The starting design is a 77-residue helical minibinder directed at a putative flagellar filament outer layer-like protein from Brachyspira hyodysenteriae.

Target sequence: MFAQDAAQTGEQTTQNQGENGNNFVTEAITNYLIDDFEFANTWQASMPRDYGVVSIIRREGGPADVVAEGAENNKYILGAKVEYFRTGYPWFSVTPPRPVKIPGYTKELSVWVAGRNHNNRMSFYVYDVNGKPQAVGNEALNFMGWKNITVQIPANIRQEEFRGQVEQGISFMGIHVKVDPRDSYGKYYIYFDQLMAKTDMYLETYREEDDPLDTW

Starting design: MTAEEMLQKLEEVYGILARLEPGVKSEKLKRQFTPLMFFYIAIKTDNDDDDLRQNFDEFMRAYKEFLEEMEEEARRS

Helix 2 of the binder lies across the target's strands, placing Phe38, Phe39, Tyr40 and Ile41 on a surface that includes target Trp91, Tyr125, Pro133 and Met173. Helix 3 makes more polar contacts around target Arg49, Tyr51 and Tyr89. All structures and effects here come from comparing computed models, and none is measured. Each variant is built on, and compared with, the best design so far, called the template.

## Variant 1: Y40I

Binder Tyr40 rests against target Pro133. What Y40I does to predicted binding is weaken it sharply. The isoleucine finds no lasting partner, and helix 2 also loses contacts with target Gln44, Ser46 and Thr95. Aromatic rings stack well on proline, and a short, branched side chain probably cannot reach it.

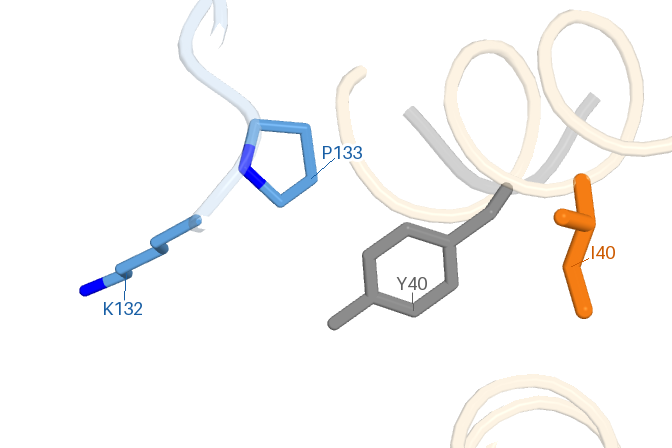
Y40I beside target Lys132 and Pro133, with the old side chain gray, the new one orange and target residues blue. The close-ups each come from a single predicted structure, whose polar contacts are dashed; the text goes by what most predictions agree on, which may be fewer bonds.

## Variant 2: F39L and D48N

Binder Phe39 lies against target Pro48 and Trp91, while Asp48, in a binder loop, has no regular partner. The computed verdict on F39L with D48N is a loss. Leu39 keeps only Trp91, and Asn48 meets target Tyr89. Binder Phe38 and Ala42 both leave Trp91, so poorer packing there may be responsible, though the two replacements cannot be separated.

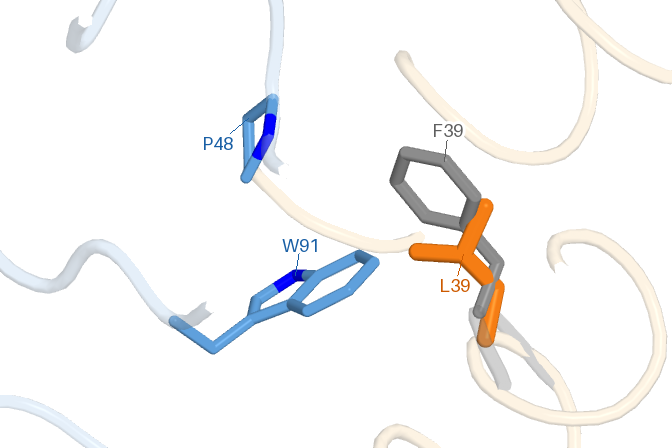
F39L with target Pro48 and Trp91.

## Variant 3: F38I and D48N

Here D48N, at the unengaged loop position, accompanies F38I. Binder Phe38 spreads over target Trp91, Ser93, Thr95, Tyr125, Met173, Gly174 and His176. Predicted binding deteriorates. Ile38 retains just Ser93, Thr95 and Tyr125, and a new hydrogen bond from Asn48 to target Tyr89 apparently does not offset the reduced coverage.

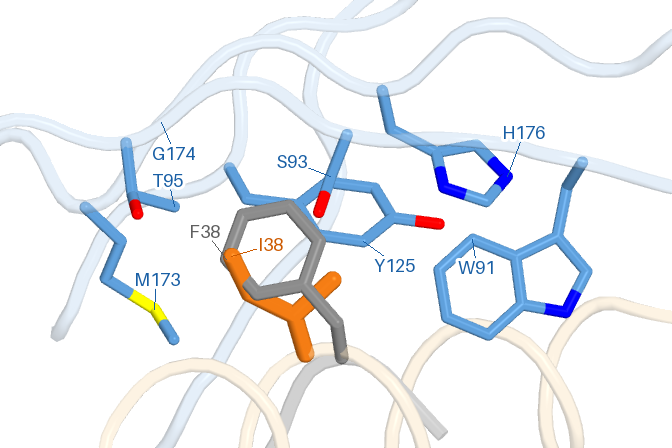
F38I among target Trp91, Ser93, Thr95, Tyr125, Met173 and His176.

## Variant 4: R31K

Binder Arg31 leans on target Gln44 and hydrogen-bonds to it. R31K leaves modelled binding about where it is, and the template stays. Lysine keeps the packing without the hydrogen bonds, which suggests that they matter little or are balanced by new contacts, such as binder Asn55 bonding to target Trp91.

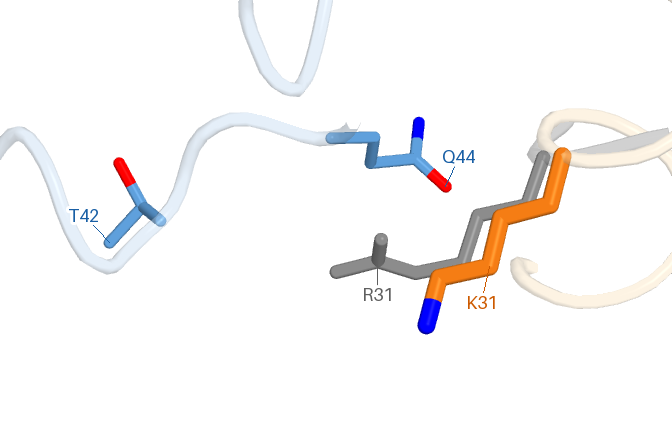
R31K near target Thr42 and Gln44.

## Variant 5: D48N and D51E

Binder Asp48 is free of the target, whereas Asp51 touches and hydrogen-bonds to target Tyr51 and Tyr89, the latter through its backbone. For D48N with D51E, the predicted verdict is a gain, and both enter the template. Glu51 stays against Tyr89 and forms a salt bridge with target Lys178, while binder Gln54 takes over the backbone bond. Asn48 only grazes Tyr89. Glutamate's longer reach is a plausible explanation, although D51E is not tested alone.

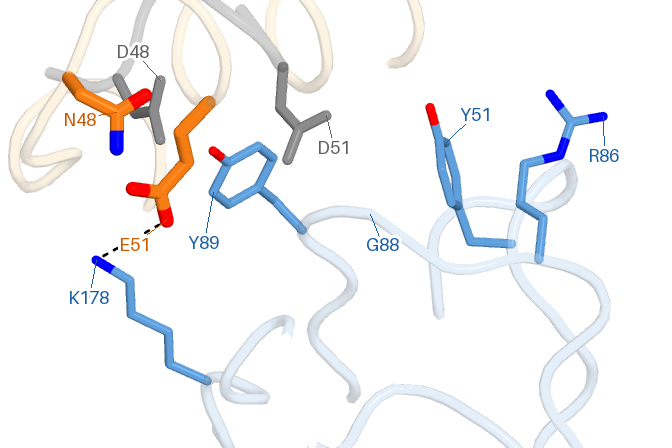
D51E and D48N with target Tyr51, Arg86, Gly88, Tyr89 and Lys178.

## Variant 6: F38I

F38I now comes by itself, removing the ring that spans the target's sheet from Trp91 to His176. Binding is expected to deteriorate severely. Ile38 reaches only target Tyr125 and Met173, and binder Pro35, Phe39 and Tyr40 lose contacts too. In this template, the ring seems to help seat the whole helix.

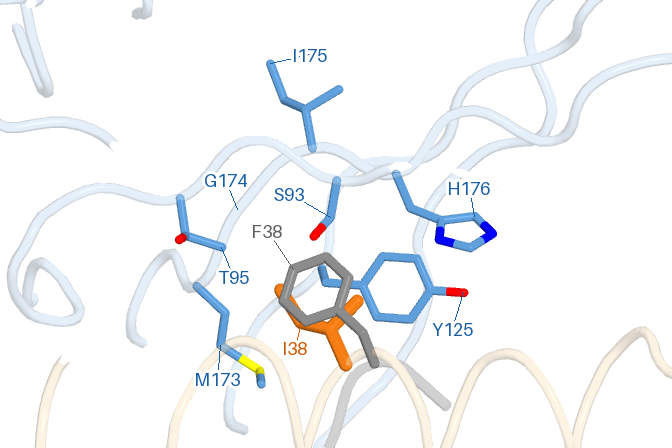
F38I against target Ser93, Thr95, Tyr125, Met173 and His176.

## Variant 7: K30Y, F38L, Y40E and E51V

Binder Lys30 sits near the like charge of target Arg98, and Phe38 covers the sheet. Binder Tyr40 engages target Lys132 and Pro133, and Glu51 engages target Tyr89 and Lys178. Replacing all four weakens predicted binding drastically. The binder cannot be placed reliably, so no new contacts can be read. Removing two rings and a salt bridge together is probably too much.

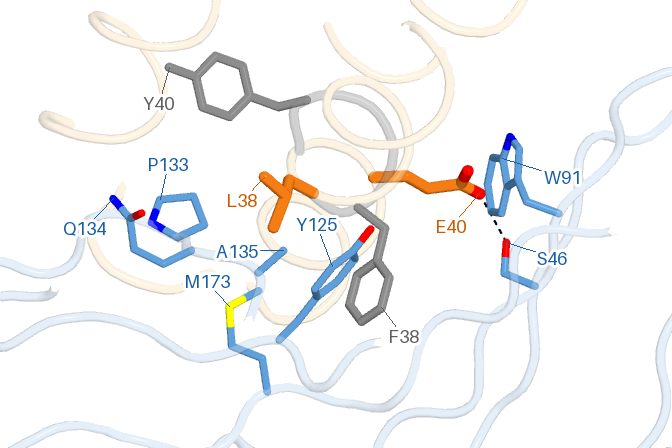
F38L and Y40E with target Trp91, Tyr125, Pro133 and Met173.

## Variant 8: P35Y

Binder Pro35, within helix 2, touches target Ser46. The computed verdict on P35Y is neutral, and it is not kept. Tyrosine holds Ser46 and adds target Trp91, but binder Thr34 leaves target Thr95 and the Glu51 salt bridge opens. These gains and losses may cancel.

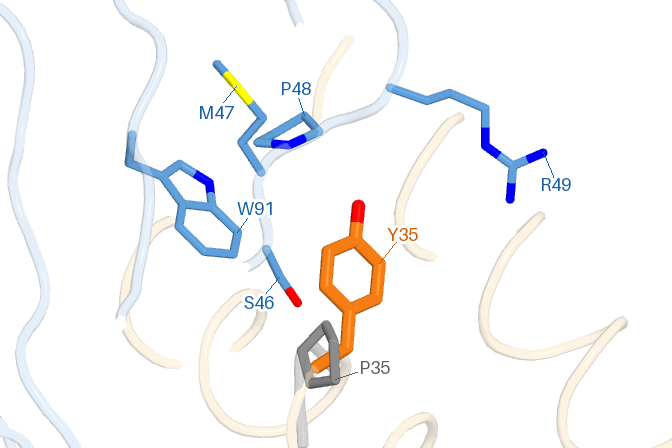
P35Y beside target Ser46, Met47, Pro48, Arg49 and Trp91.

## Variant 9: K30I, F38I, N47E and R61E

Binder Lys30 is near target Arg98, Phe38 lies on the sheet, and Asn47 brushes target Lys178. Binder Arg61 rests on target Arg49 and pairs with target Asp50. After these replacements, modelled binding declines and the binder shifts. Ile30 meets Arg98, Ile38 holds target Tyr125, Met173 and His176, and neither glutamate finds a partner. Relieving like-charge pairs seems not to repay the lost packing and salt bridge.

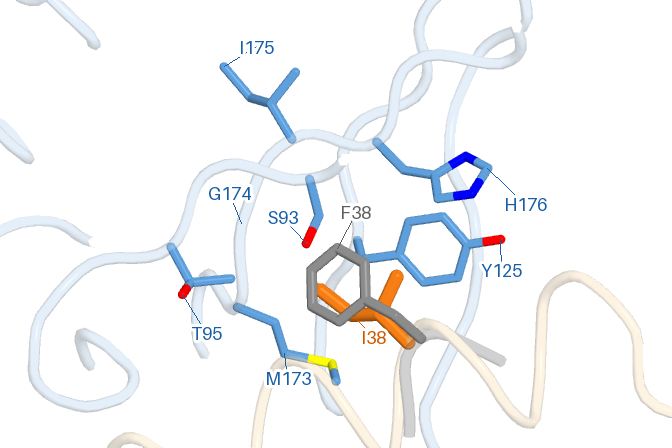
F38I with target Ser93, Thr95, Tyr125, Met173 and His176.

## Variant 10: P35Y and F38I

Binder Pro35 touches target Ser46, a helical turn from where Phe38 covers the sheet. What P35Y and F38I do together is weaken predicted binding greatly. No dependable arrangement of the complex emerges, so contacts offer no explanation. A ring at 35 is apparently insufficient by itself to replace the one at 38.

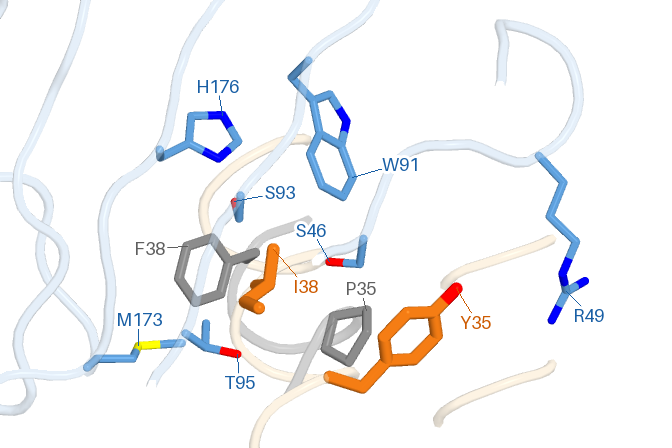
F38I and P35Y with target Ser46, Trp91, Ser93, Thr95 and Met173.

## Variant 11: F39L

F39L alone trims the binder side chain lying on target Pro48 and Trp91. Predicted binding remains comparable, and the template is unchanged. Leu39 keeps Trp91 and gives up Pro48, while the backbone of binder Asp46 gains a hydrogen bond to target Lys178. The full ring looks dispensable here.

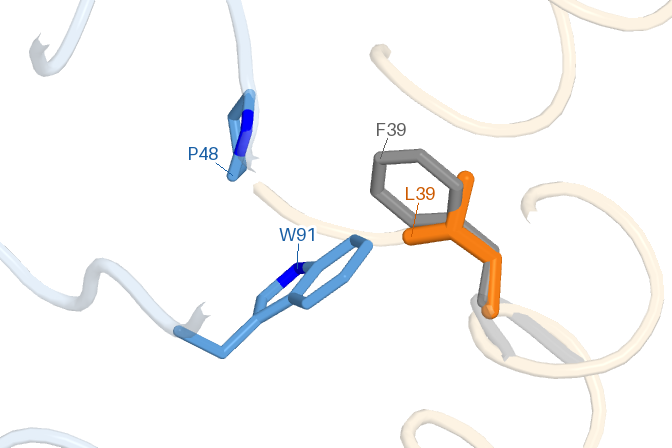
F39L beside target Pro48 and Trp91.

## Variant 12: A18K, P35Y, F38I and N47D

Binder Ala18, on helix 1, has no regular target contact. Pro35 touches target Ser46, Phe38 covers the sheet, and Asn47 skims target Lys178. The computed verdict is a slight gain, and all four replacements join the template.

Lys18 hydrogen-bonds to the backbone of target Gly131, Tyr35 lies on target Ser46 and Trp91, and Ile38 meets target Trp91, Ser93, Tyr125 and Met173. Asp47 has no settled partner, but binder Thr45 now bonds to Lys178. Only A18K and N47D distinguish this from variant 10, so one or both make the difference. Perhaps a tether from helix 1 steadies an arrangement in which isoleucine fits.

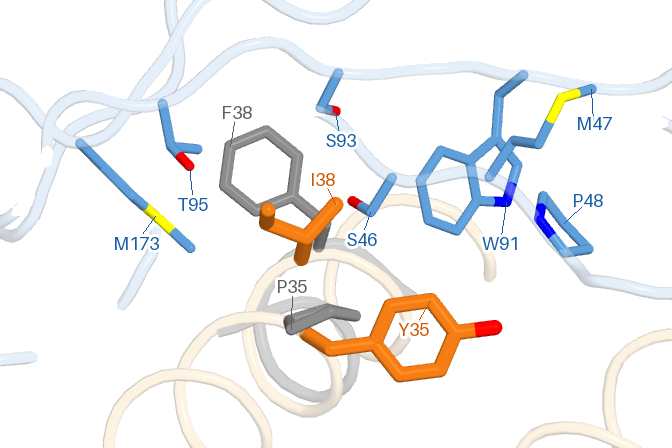
F38I and P35Y among target Ser46, Met47, Trp91, Ser93 and Met173.

## Variant 13: E27Y

Binder Glu27, early in helix 2, forms a salt bridge with target Arg98. After E27Y, modelled binding deteriorates badly, and the binder's placement is too uncertain to interpret. A negative charge may be useful here because binder Lys30 also lies near that arginine.

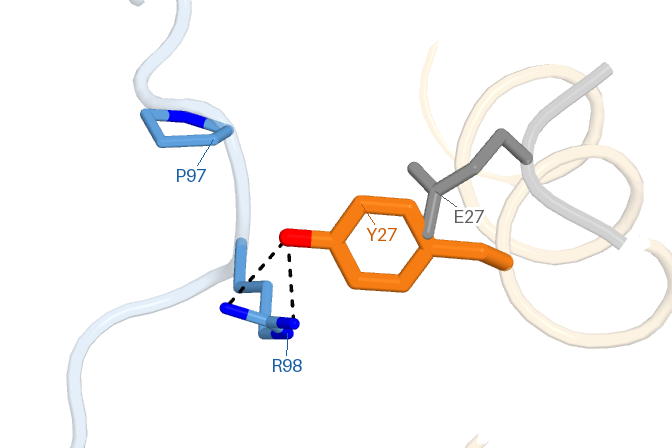
E27Y near target Pro97 and Arg98.

## Variant 14: E27S and M37V

Binder Glu27 pairs with target Arg98, and Met37 rests on target Tyr127. E27S with M37V weakens predicted binding. Val37 touches target Tyr127, Pro133 and Met173, but Ser27 reaches nothing consistently and binder Lys18 loses its hydrogen bond. The missing salt bridge would fit with variant 13, although valine, a poor helix former, may contribute.

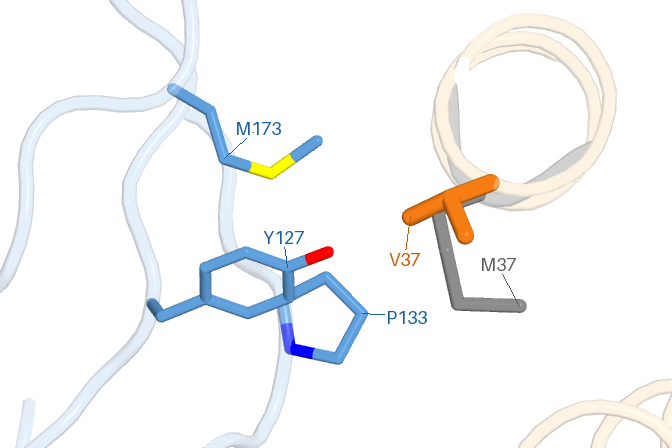
M37V with target Tyr127, Pro133 and Met173.

## Variant 15: T45E

Binder Thr45 hydrogen-bonds to target Lys178 through both backbone and side chain. The predicted verdict on T45E is neutral, so threonine stays. Glu45 settles against target Ala135 and makes no salt bridge with the lysine. An opposite charge nearby evidently does not guarantee pairing.

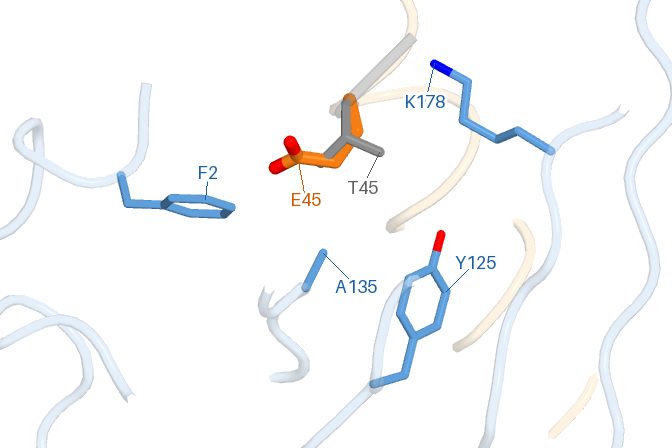
T45E with target Phe2, Tyr125, Ala135 and Lys178.

## Variant 16: F39L

Binder Phe39 still contacts target Pro48 and Trp91, but its own neighbours are now Tyr35 and Ile38. After F39L, predicted binding improves, and this becomes the template. Leu39 keeps Trp91, Tyr35 extends to target Met47, Ile41 gains target Ala135, and Asp47 forms a salt bridge with target Lys178. Leucine makes the same direct contact as in variants 2 and 11, so the benefit probably comes from letting the altered surroundings settle.

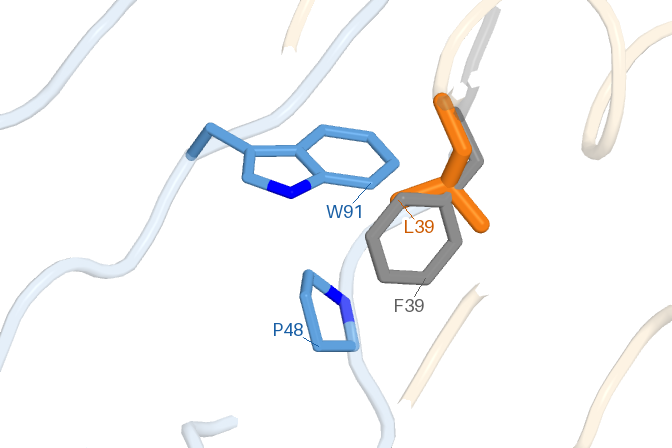
F39L against target Pro48 and Trp91.

## Variant 17: K18Y, M37Y, L39T and Q54L

Binder Lys18 bonds to target Gly131, Met37 lies on target Tyr127 and Pro133, and Leu39 touches target Trp91. Binder Gln54 hydrogen-bonds to target Tyr51 and the Tyr89 backbone. These replacements weaken modelled binding. Tyr18 bonds instead to the backbone of target Asn130, and Tyr37 and Thr39 keep the existing partners, but Leu54 only skims target Tyr51 and Arg86. Losing glutamine's hydrogen bonds is a likely cost, though it is not isolated.

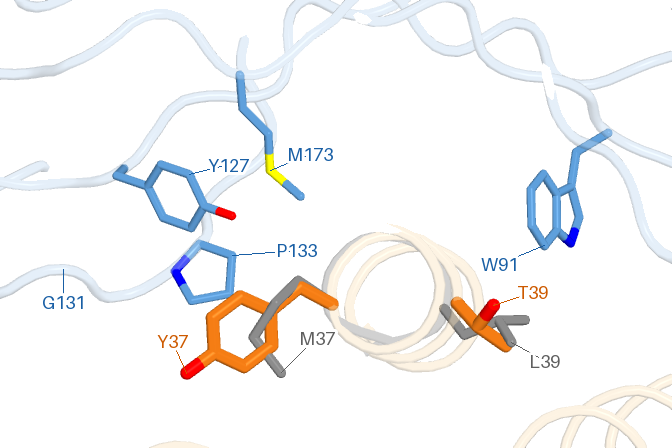
M37Y and L39T with target Trp91, Tyr127, Gly131, Pro133 and Met173.

## The final design and the target's preferences

The best design is variant 16, carrying A18K, P35Y, F38I, F39L, N47D, D48N and D51E. Its predicted binding is far better than that of the start, and its interface is modelled with confidence.

Final sequence: MTAEEMLQKLEEVYGILKRLEPGVKSEKLKRQFTYLMILYIAIKTDDNDDELRQNFDEFMRAYKEFLEEMEEEARRS

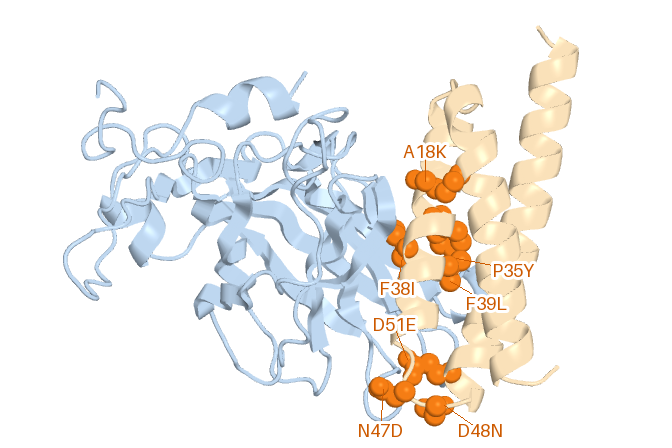
The final complex, with the target pale blue, the binder pale orange and side chains that differ from the start as orange spheres.

The predictions favor a hydrophobic face on helix 2, with binder Tyr35, Ile38 and Leu39 gathered around target Trp91, and Met37, Tyr40 and Ile41 around target Pro133. Position 40 does best with its aromatic ring. The preferred sizes at 38 and 39 depend on context: phenylalanine is the safer residue at 38, isoleucine succeeds only in the company of Lys18, Tyr35 and Asp47, and leucine at 39 helps only in that setting.

Around this core, the models favor polar side chains with suitable reach: acids at binder 47 and 51 for target Lys178, glutamine at 54 for target Tyr51 and Tyr89, and lysine at 18 for the backbone of target Gly131. They also favor keeping binder Glu27, although its salt bridge to target Arg98 is not a steady feature of the final model. They disfavor removing that acid, stripping the ring from 40, or shrinking 38 without support, and, on the weaker evidence of combined replacements, making 51 or 54 hydrophobic.